The target was BolA-like protein from Filarioidea.

Target sequence: MNVTLQKKLEMALKPTHLSVEDFSDGCGLKFRLVIVSDSFDNKTTLASHRLVYDVLKEEMQAIHALEIKTYTPEKWNAIDESEKTKTVY

Starting antibody Fv, with heavy (HC) and light (LC) chains each numbered sequentially: VH: EVQLVESGGGLVQPGGSLRLSCAASGFTFGEDEMHWVRQAPGKGLEWVASIMPKYSFKSYADSVKGRFTISADTSKNTAYLQMNSLRAEDTAVYYCARGGEPKDPKAKENDGEFHYWGQGTLVTVSS VL: DIQMTQSPSSLSASVGDRVTITCRASQSINNHLAWYQQKPGKAPKLLIYSASSLQSGVPSRFSGSRSGTDFTLTISSLQPEDFATYYCQQEDDLPFTFGQGTKVEIK

Structure prediction before any mutation:
Amino acid sequence: MNVTLQKKLEMALKPTHLSVEDFSDGCGLKFRLVIVSDSFDNKTTLASHRLVYDVLKEEMQAIHALEIKTYTPEKWNAIDESEKTKTVY
Amino acid sequence: EVQLVESGGGLVQPGGSLRLSCAASGFTFGEDEMHWVRQAPGKGLEWVASIMPKYSFKSYADSVKGRFTISADTSKNTAYLQMNSLRAEDTAVYYCARGGEPKDPKAKENDGEFHYWGQGTLVTVSS
Amino acid sequence: DIQMTQSPSSLSASVGDRVTITCRASQSINNHLAWYQQKPGKAPKLLIYSASSLQSGVPSRFSGSRSGTDFTLTISSLQPEDFATYYCQQEDDLPFTFGQGTKVEIK
């Protein structure tokens, strides 16, 4: 699943940074995504999240929870370094 | 004509629970985001939670995370807010709100603004 | 979280006055800002979305503008029905956050 998410997101969004964290538990598959892409230019967070969900439409059938952080490269580069270490978390 | 009607508010003791309902009409439920926004008496607006039913997406303000659960029943065209472990600071008028028109292309690119609001339902958490 | 600093907290004005309300975002939010009007006992009503786009049915005396992280709501000629509380809201990122509000009162 992790490799599948990574490959689909890389193909569709061409991110400059991508992190896929598996935090699954007894309730099912759970993932945290950090995605930095020009595909999010001028989009709100909800619009950016829709784009990600549309890319992962088939995989969402099996995923119990998906936590997403989306950034443009400009916004990502403006973030304080302590904030970046938290999102890798 | 889009309409949102909240219900389920009332008086409850601290530590208690309530379930709010938001009945929607005038659009096809399931593609749109739904939100809960609250306003304490004499205070400003605070976003509480959001849901996109199509994607099973849910998000919560830190102040309610772990205590409140947003959900939707598309067959009943209704969103819900289950509120557990209520505190005095949860006292507010609770509004449900919806993003832009289903036919509006800009609404899909500018999600996060609230085009339609219900009338609100008052929740009072008091000893 | 993105903080929205709204000013002034209140103002008094007469019918016909030009009224300006400002919000400042704690970080870049592009044009992802909405303005709402709320009258006592009523739900908020959307006036402006995407910083400067007028919502359908809103009178043209309302306008919004952006300069960097500073946003302005302008009422070009205040009408009796415009006495209300106004809120800005950033629509860029979760959690969605509002300014503390500006109450516009009759002078």

All structures and binding effects described here were predicted, and none was measured.

The first variant combined HC Y55D with LC F96Y. HC Tyr55, in CDR-H2, had rested against the target's Arg50 and Tyr53 and hydrogen-bonded to its Asp54, while LC Phe96, in CDR-L3, lay against target Leu46. The model judged the variant less likely to bind than the starting design and could not place it confidently. Exchanging a ring for a carboxylate near Asp54 may have hurt, though the added LC hydroxyl could have contributed.

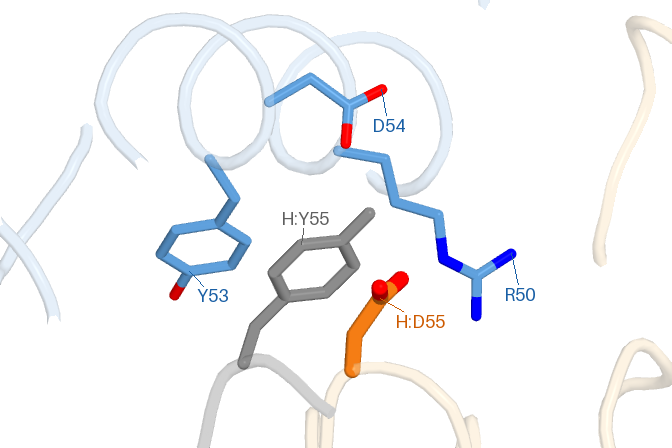
HC Y55D beside target Arg50, Tyr53 and Asp54, with the old side chain gray, the new one orange and target residues blue. Each close-up shows one of several predicted models, with close polar atoms joined by dashes; the description keeps to bonds found in a majority of the models.

HC D111E lengthened a CDR-H3 aspartate that had touched Leu46 and formed a salt bridge with Arg50. By the model, this variant was more likely to bind, and it became the incumbent. HC Glu111 itself had no stable contact, and HC Tyr55 lost its hydrogen bond. However, HC Lys108 now lay against Ala47 and Arg50, hydrogen-bonding to the latter through backbone. The benefit probably came from a rearranged loop.

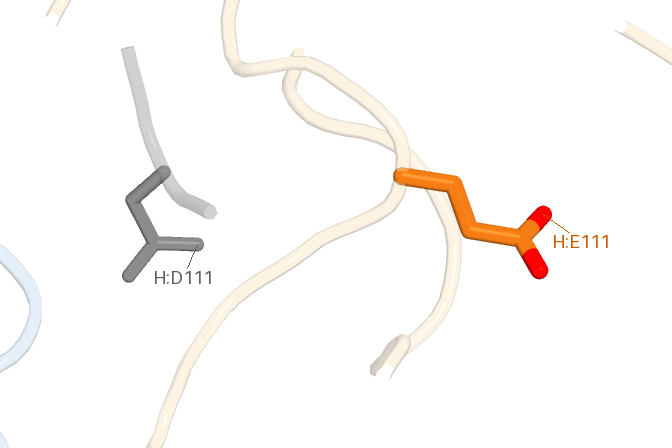
HC D111E, with the old binder superposed on the new pose and no target residue near enough to draw.

Next came HC Y55S and F57D with LC N30E and L94R. HC Tyr55 had packed against Tyr53, and HC Phe57 had grazed Leu46, His49 and Tyr53. LC Asn30 had hydrogen-bonded to Asn42, and LC Leu94 had brushed Leu46. Predicted binding became far less likely, and no reliable pose emerged. Putting polar or charged groups in place of so much nonpolar surface plausibly spoiled the fit to the target helix, but no single replacement could be blamed.

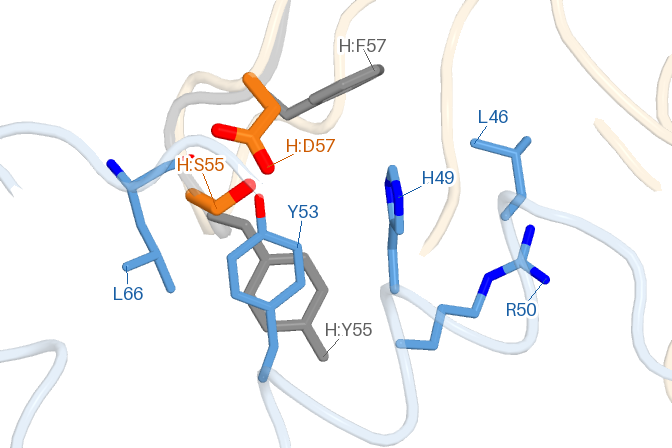
HC Y55S and F57D, superposed on the earlier pose, with target Leu46, His49, Arg50, Tyr53 and Leu66.

HC N110S shortened a CDR-H3 residue that had only skimmed Arg50. The variant was less likely to bind than the incumbent, according to the model. The serine made no lasting contact, and although HC Tyr55 recovered its bond to Asp54, HC Lys108 lost its packing against Ala47 and Leu51 and its backbone bond to Arg50. The asparagine may have supported that particular loop arrangement.

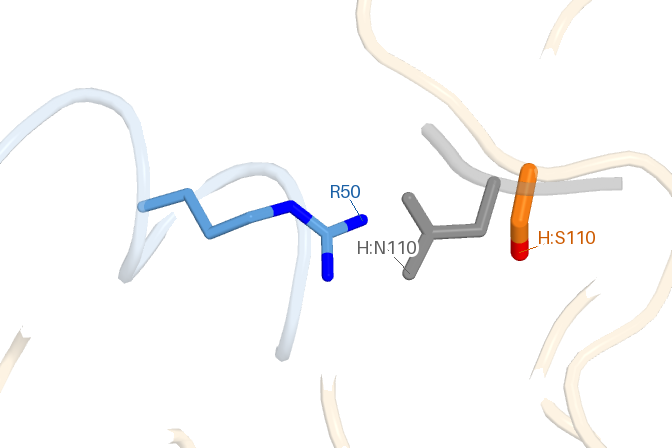
HC N110S near target Arg50.

HC Y55I and LC D93L were tried together, replacing the ring against Tyr53 and a CDR-L3 aspartate that had hydrogen-bonded to Thr45. The model rated the pair less likely to bind. HC Ile55 reached His49, Tyr53 and Met60, HC Met52 gained contact with His49, and LC His32 with Asn42, but LC Leu93 only brushed Thr45 and Lys75. The extra packing apparently did not make up for losing the hydrogen bond, the ring, or both.

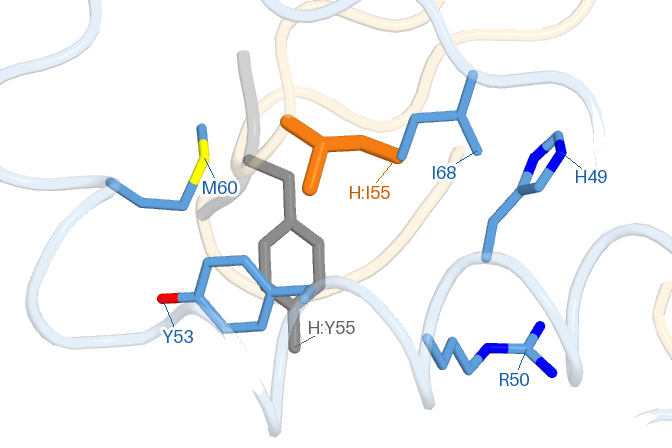
HC Y55I among target His49, Arg50, Tyr53, Met60 and Ile68.

LC D93A changed that partner of Thr45 on its own. This variant was far less likely to bind in the model, which found no convincing pose. Alanine has no side-chain hydrogen-bond acceptor, and neither did the leucine before it, so both results suggested that Thr45 needed a polar partner here.

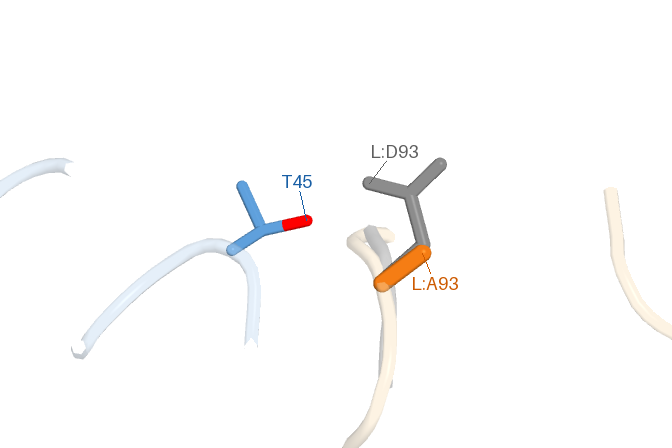
LC D93A next to target Thr45.

Another variant joined HC G99N, N110E and E111D, all in CDR-H3, to LC N30G. HC Gly99 and Glu111 had made no persistent contact, HC Asn110 had skimmed Arg50, and LC Asn30 had bonded to Asn42. Binding was predicted to be much less likely, with the placement left uncertain. The variant undid the earlier favorable replacement, removed a hydrogen-bonding side chain and moved a glycine's flexibility from one loop to another, any of which might have mattered.

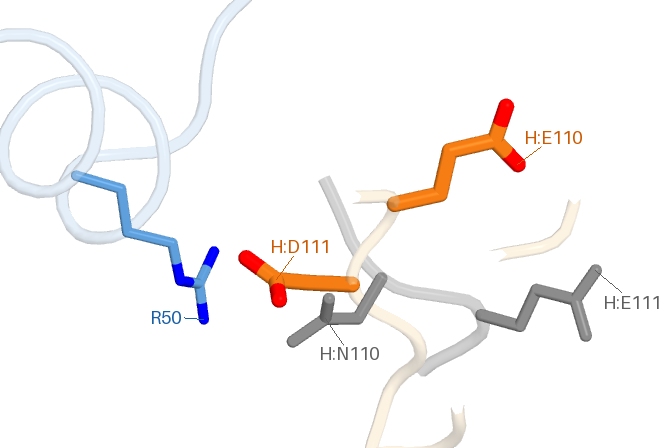
HC E111D and N110E, superposed on the earlier pose, near target Arg50.

LC D92K reversed the charge of a CDR-L3 residue that had held Thr45 through backbone hydrogen bonds. The modelled likelihood of binding fell sharply, and there was no trustworthy pose. Lysine keeps the same backbone atoms, so the side chain was the likely trouble. It may have disturbed the loop or been repelled by the target's nearby Lys43 and Lys75, the latter a salt-bridge partner of this aspartate in the starting design.

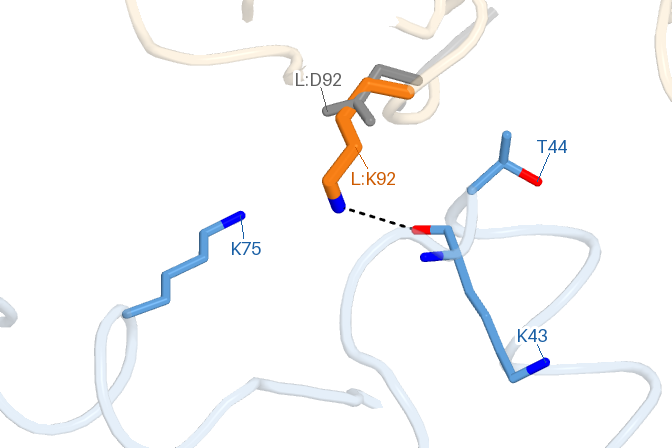
LC D92K with target Lys43, Thr44 and Lys75.

HC K106Y, K108V and E113L were then combined with LC D92H. In CDR-H3, HC Lys106 had grazed Lys43, and HC Glu113 had touched Leu46 and paired with Arg50. HC Lys108 had stretched along Ala47, Arg50, Leu51 and Asp54, with a backbone bond to Arg50 and a salt bridge to Asp54. LC Asp92 had gripped Thr45. By the model, the variant was less likely to bind, and its pose was unresolved. Removing the charged partners of Arg50 and Asp54 was one plausible cause, and losing LC Asp92 was another.

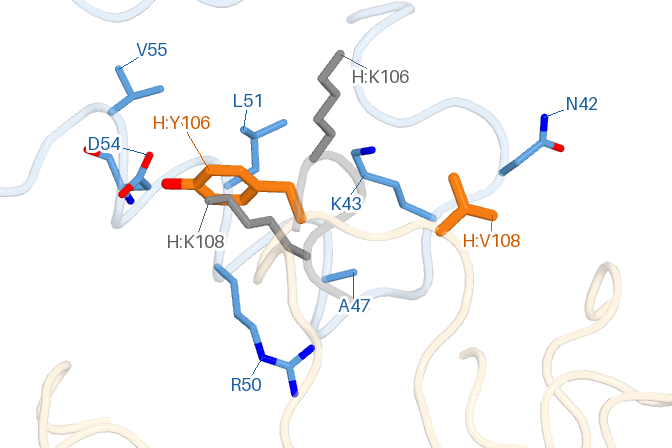
HC K108V and K106Y, superposed on the earlier pose, with target residues including Lys43, Ala47, Arg50, Leu51 and Asp54.

HC E109N and LC E91Y each removed a glutamate. HC Glu109 had loosely contacted Asn42, Lys43, Thr44, Ala47 and Arg50, and LC Glu91 had just reached Thr44. The model found this variant more likely to bind, and both replacements were carried forward. The pose shifted: LC Tyr91 settled against Thr44, HC Asn109 had no consistent contact, and HC Tyr55 regained its bond to Asp54, while HC Lys108 let go of Ala47 and Arg50. A ring probably covered the threonine better than a carboxylate had, though the two effects were not separated.

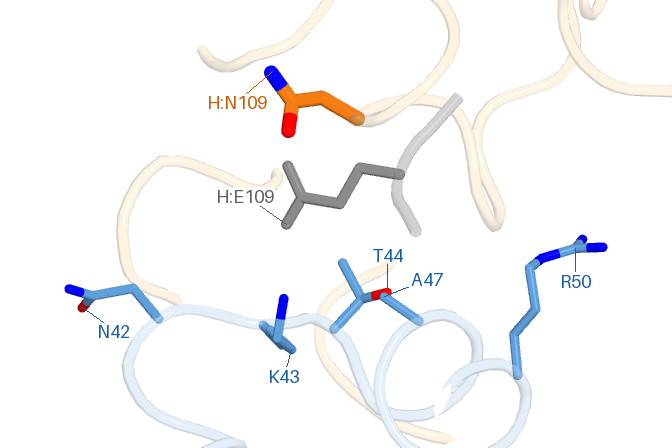
HC E109N with target Asn42, Lys43, Thr44, Ala47 and Arg50.

LC Y91M exchanged that ring against Thr44 for a flexible chain. The result was a design less likely to bind, by the model. Methionine made only glancing contact with Thr44, suggesting that the tyrosine's flat face had been useful.

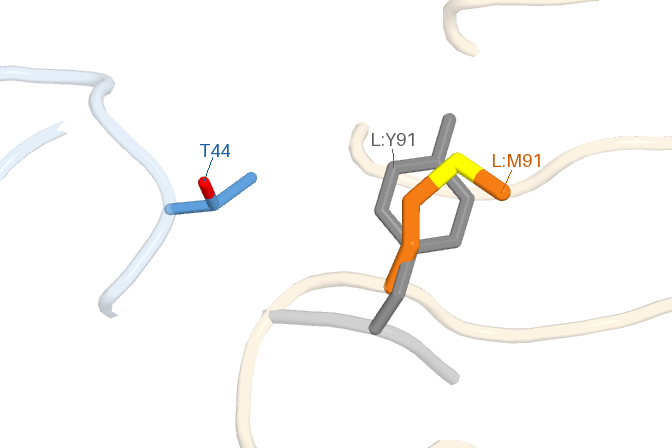
LC Y91M beside target Thr44.

HC M52Y and Y55W enlarged two CDR-H2 side chains. HC Met52 had lightly touched Leu46, Arg50 and Tyr53, while HC Tyr55 had lain against Arg50 and Tyr53 and bonded to Asp54. The model considered the variant about as likely to bind as the incumbent, which stayed. HC Tyr52 met Tyr53, HC Trp55 spanned Tyr53, Met60 and Gln61, and HC Phe57 reached Leu66. The broader packing may simply have offset the lost contacts with Arg50 and Asp54.

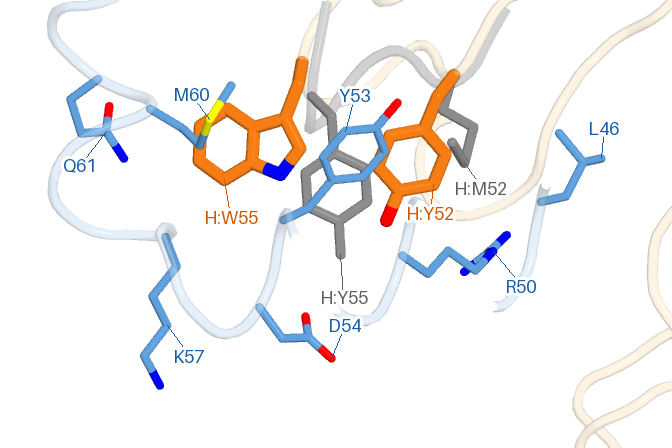
HC Y55W and M52Y with target residues including Arg50, Tyr53, Asp54, Met60 and Gln61.

The following variant carried HC E33N, M52I and N110S with LC F96L. HC Glu33, in CDR-H1, had formed a salt bridge with Arg50, and HC Met52 had brushed Leu46, Arg50 and Tyr53. HC Asn110 had no regular partner, and LC Phe96 had rested on Leu46. This combination was more likely to bind in the model and took over as the incumbent. HC Asn33 grazed Leu46 and Arg50, LC Leu96 grazed Leu46, and HC Ser110 stayed free. HC Ile52 now pressed against Arg50, in place of HC Tyr55, and HC Glu31 gained a backbone bond to that arginine. HC Phe57 packed against His49 and LC Leu94 against Leu46. Repacking around Arg50 and Leu46 seemed the likeliest explanation. N110S, unfavorable alone earlier, may have been tolerated because the loop's contacts had since changed.

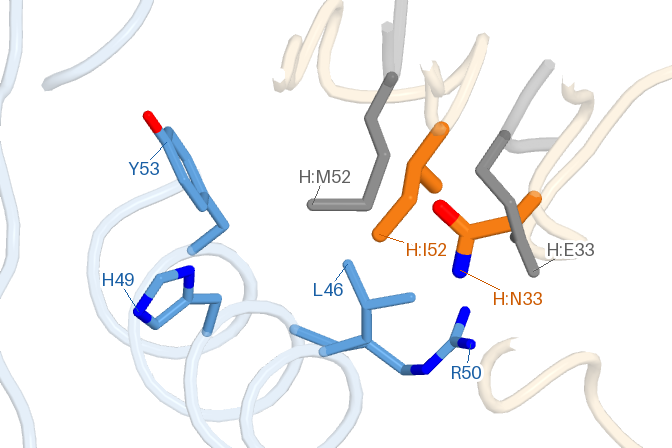
HC M52I and E33N with target Leu46, His49, Arg50 and Tyr53.

LC L94G removed a side chain that had covered Thr45 and Leu46. The model made this variant far less likely to bind. Glycine held no stable contact, and HC Ile52 also came away from Arg50. The leucine probably both buried nonpolar target surface and steadied the neighboring interface.

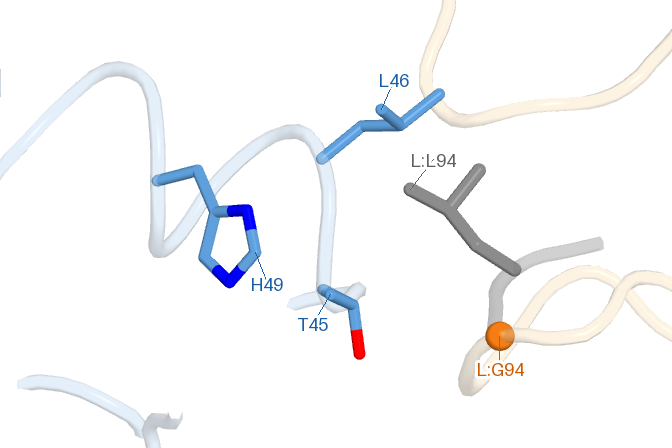
LC L94G with target Thr45, Leu46 and His49.

HC Y55S and S110Y were combined with LC Y91W and L94I. HC Tyr55 had engaged Tyr53 and Asp54, HC Ser110 had been free, LC Tyr91 had lain on Thr44, and LC Leu94 on Thr45 and Leu46. Binding became much less likely, by the model. Yet HC Ser55 still touched Tyr53, LC Trp91 and Ile94 kept their predecessors' partners, and HC Tyr110 found none. The bond to Asp54 was gone, but the contacts did not explain so large a drop.

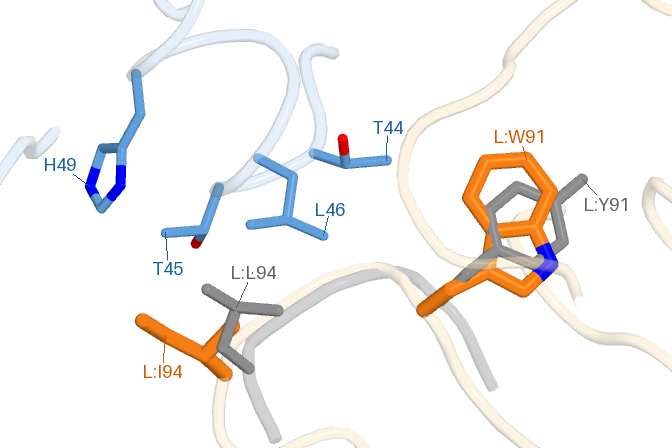
LC L94I and Y91W with target Thr44, Thr45, Leu46 and His49.

HC F57G removed a CDR-H2 ring that had packed against His49 and Tyr53. The variant was more likely to bind, according to the model, and became the incumbent. Glycine only skimmed Tyr53, but HC Ile52 now packed against that residue. The smaller, more flexible residue may have let the loop seat better on the helix.

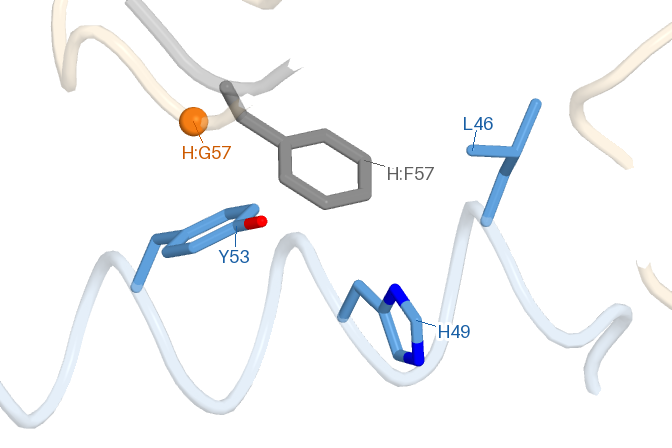
HC F57G with target Leu46, His49 and Tyr53.

That variant was the best overall, with a confidently modelled interface, and was predicted to be far more likely to bind than the start. It carried HC E33N, M52I, F57G, E109N, N110S and D111E, and LC E91Y and F96L.

Final sequence: VH: EVQLVESGGGLVQPGGSLRLSCAASGFTFGEDNMHWVRQAPGKGLEWVASIIPKYSGKSYADSVKGRFTISADTSKNTAYLQMNSLRAEDTAVYYCARGGEPKDPKAKNSEGEFHYWGQGTLVTVSS VL: DIQMTQSPSSLSASVGDRVTITCRASQSINNHLAWYQQKPGKAPKLLIYSASSLQSGVPSRFSGSRSGTDFTLTISSLQPEDFATYYCQQYDDLPLTFGQGTKVEIK

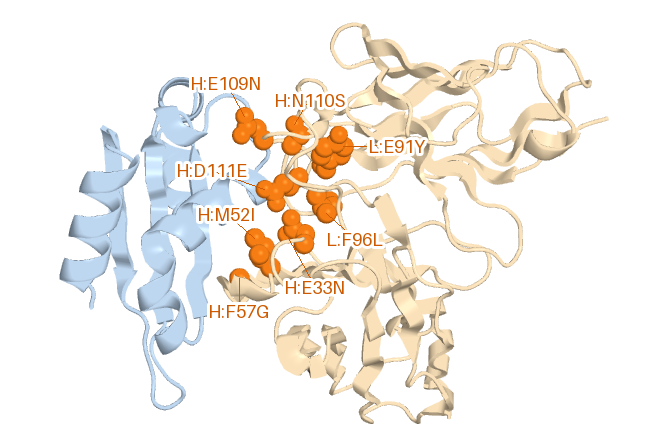
The final complex, with the target pale blue, the binder pale orange and side chains differing from the start as orange spheres.

The predictions favored a binder that gripped the target's Lys43–Thr44 loop and the start of the adjoining helix. CDR-L3 carried much of this, with tyrosine at LC 91 against Thr44, aspartates at LC 92 and 93 serving the hydrogen bonds to Thr45, and leucine at LC 94 over Thr45 and Leu46. In the final model, LC His32 also lay against Thr44, and HC Asn109 hydrogen-bonded to Lys43 and the Thr44 backbone.

Farther along the helix, the predictions favored acidic partners and nonpolar cover for Arg50. HC Glu31 and Glu111 ended up forming salt bridges with it, the latter also contacting Thr44, Leu46 and Ala47. HC Ile52 covered Arg50 and Tyr53, while HC Tyr55 lay along Tyr53, Asp54 and Lys57 and hydrogen-bonded to Asp54. A large aromatic seemed best at HC 55, and glycine was preferred to phenylalanine at HC 57.

The clearest things to avoid, by the model, were methionine at LC 91, lysine at LC 92, alanine at LC 93 and glycine at LC 94. Nonaromatic residues at HC 55 were also suspect, though they were only tested alongside other replacements.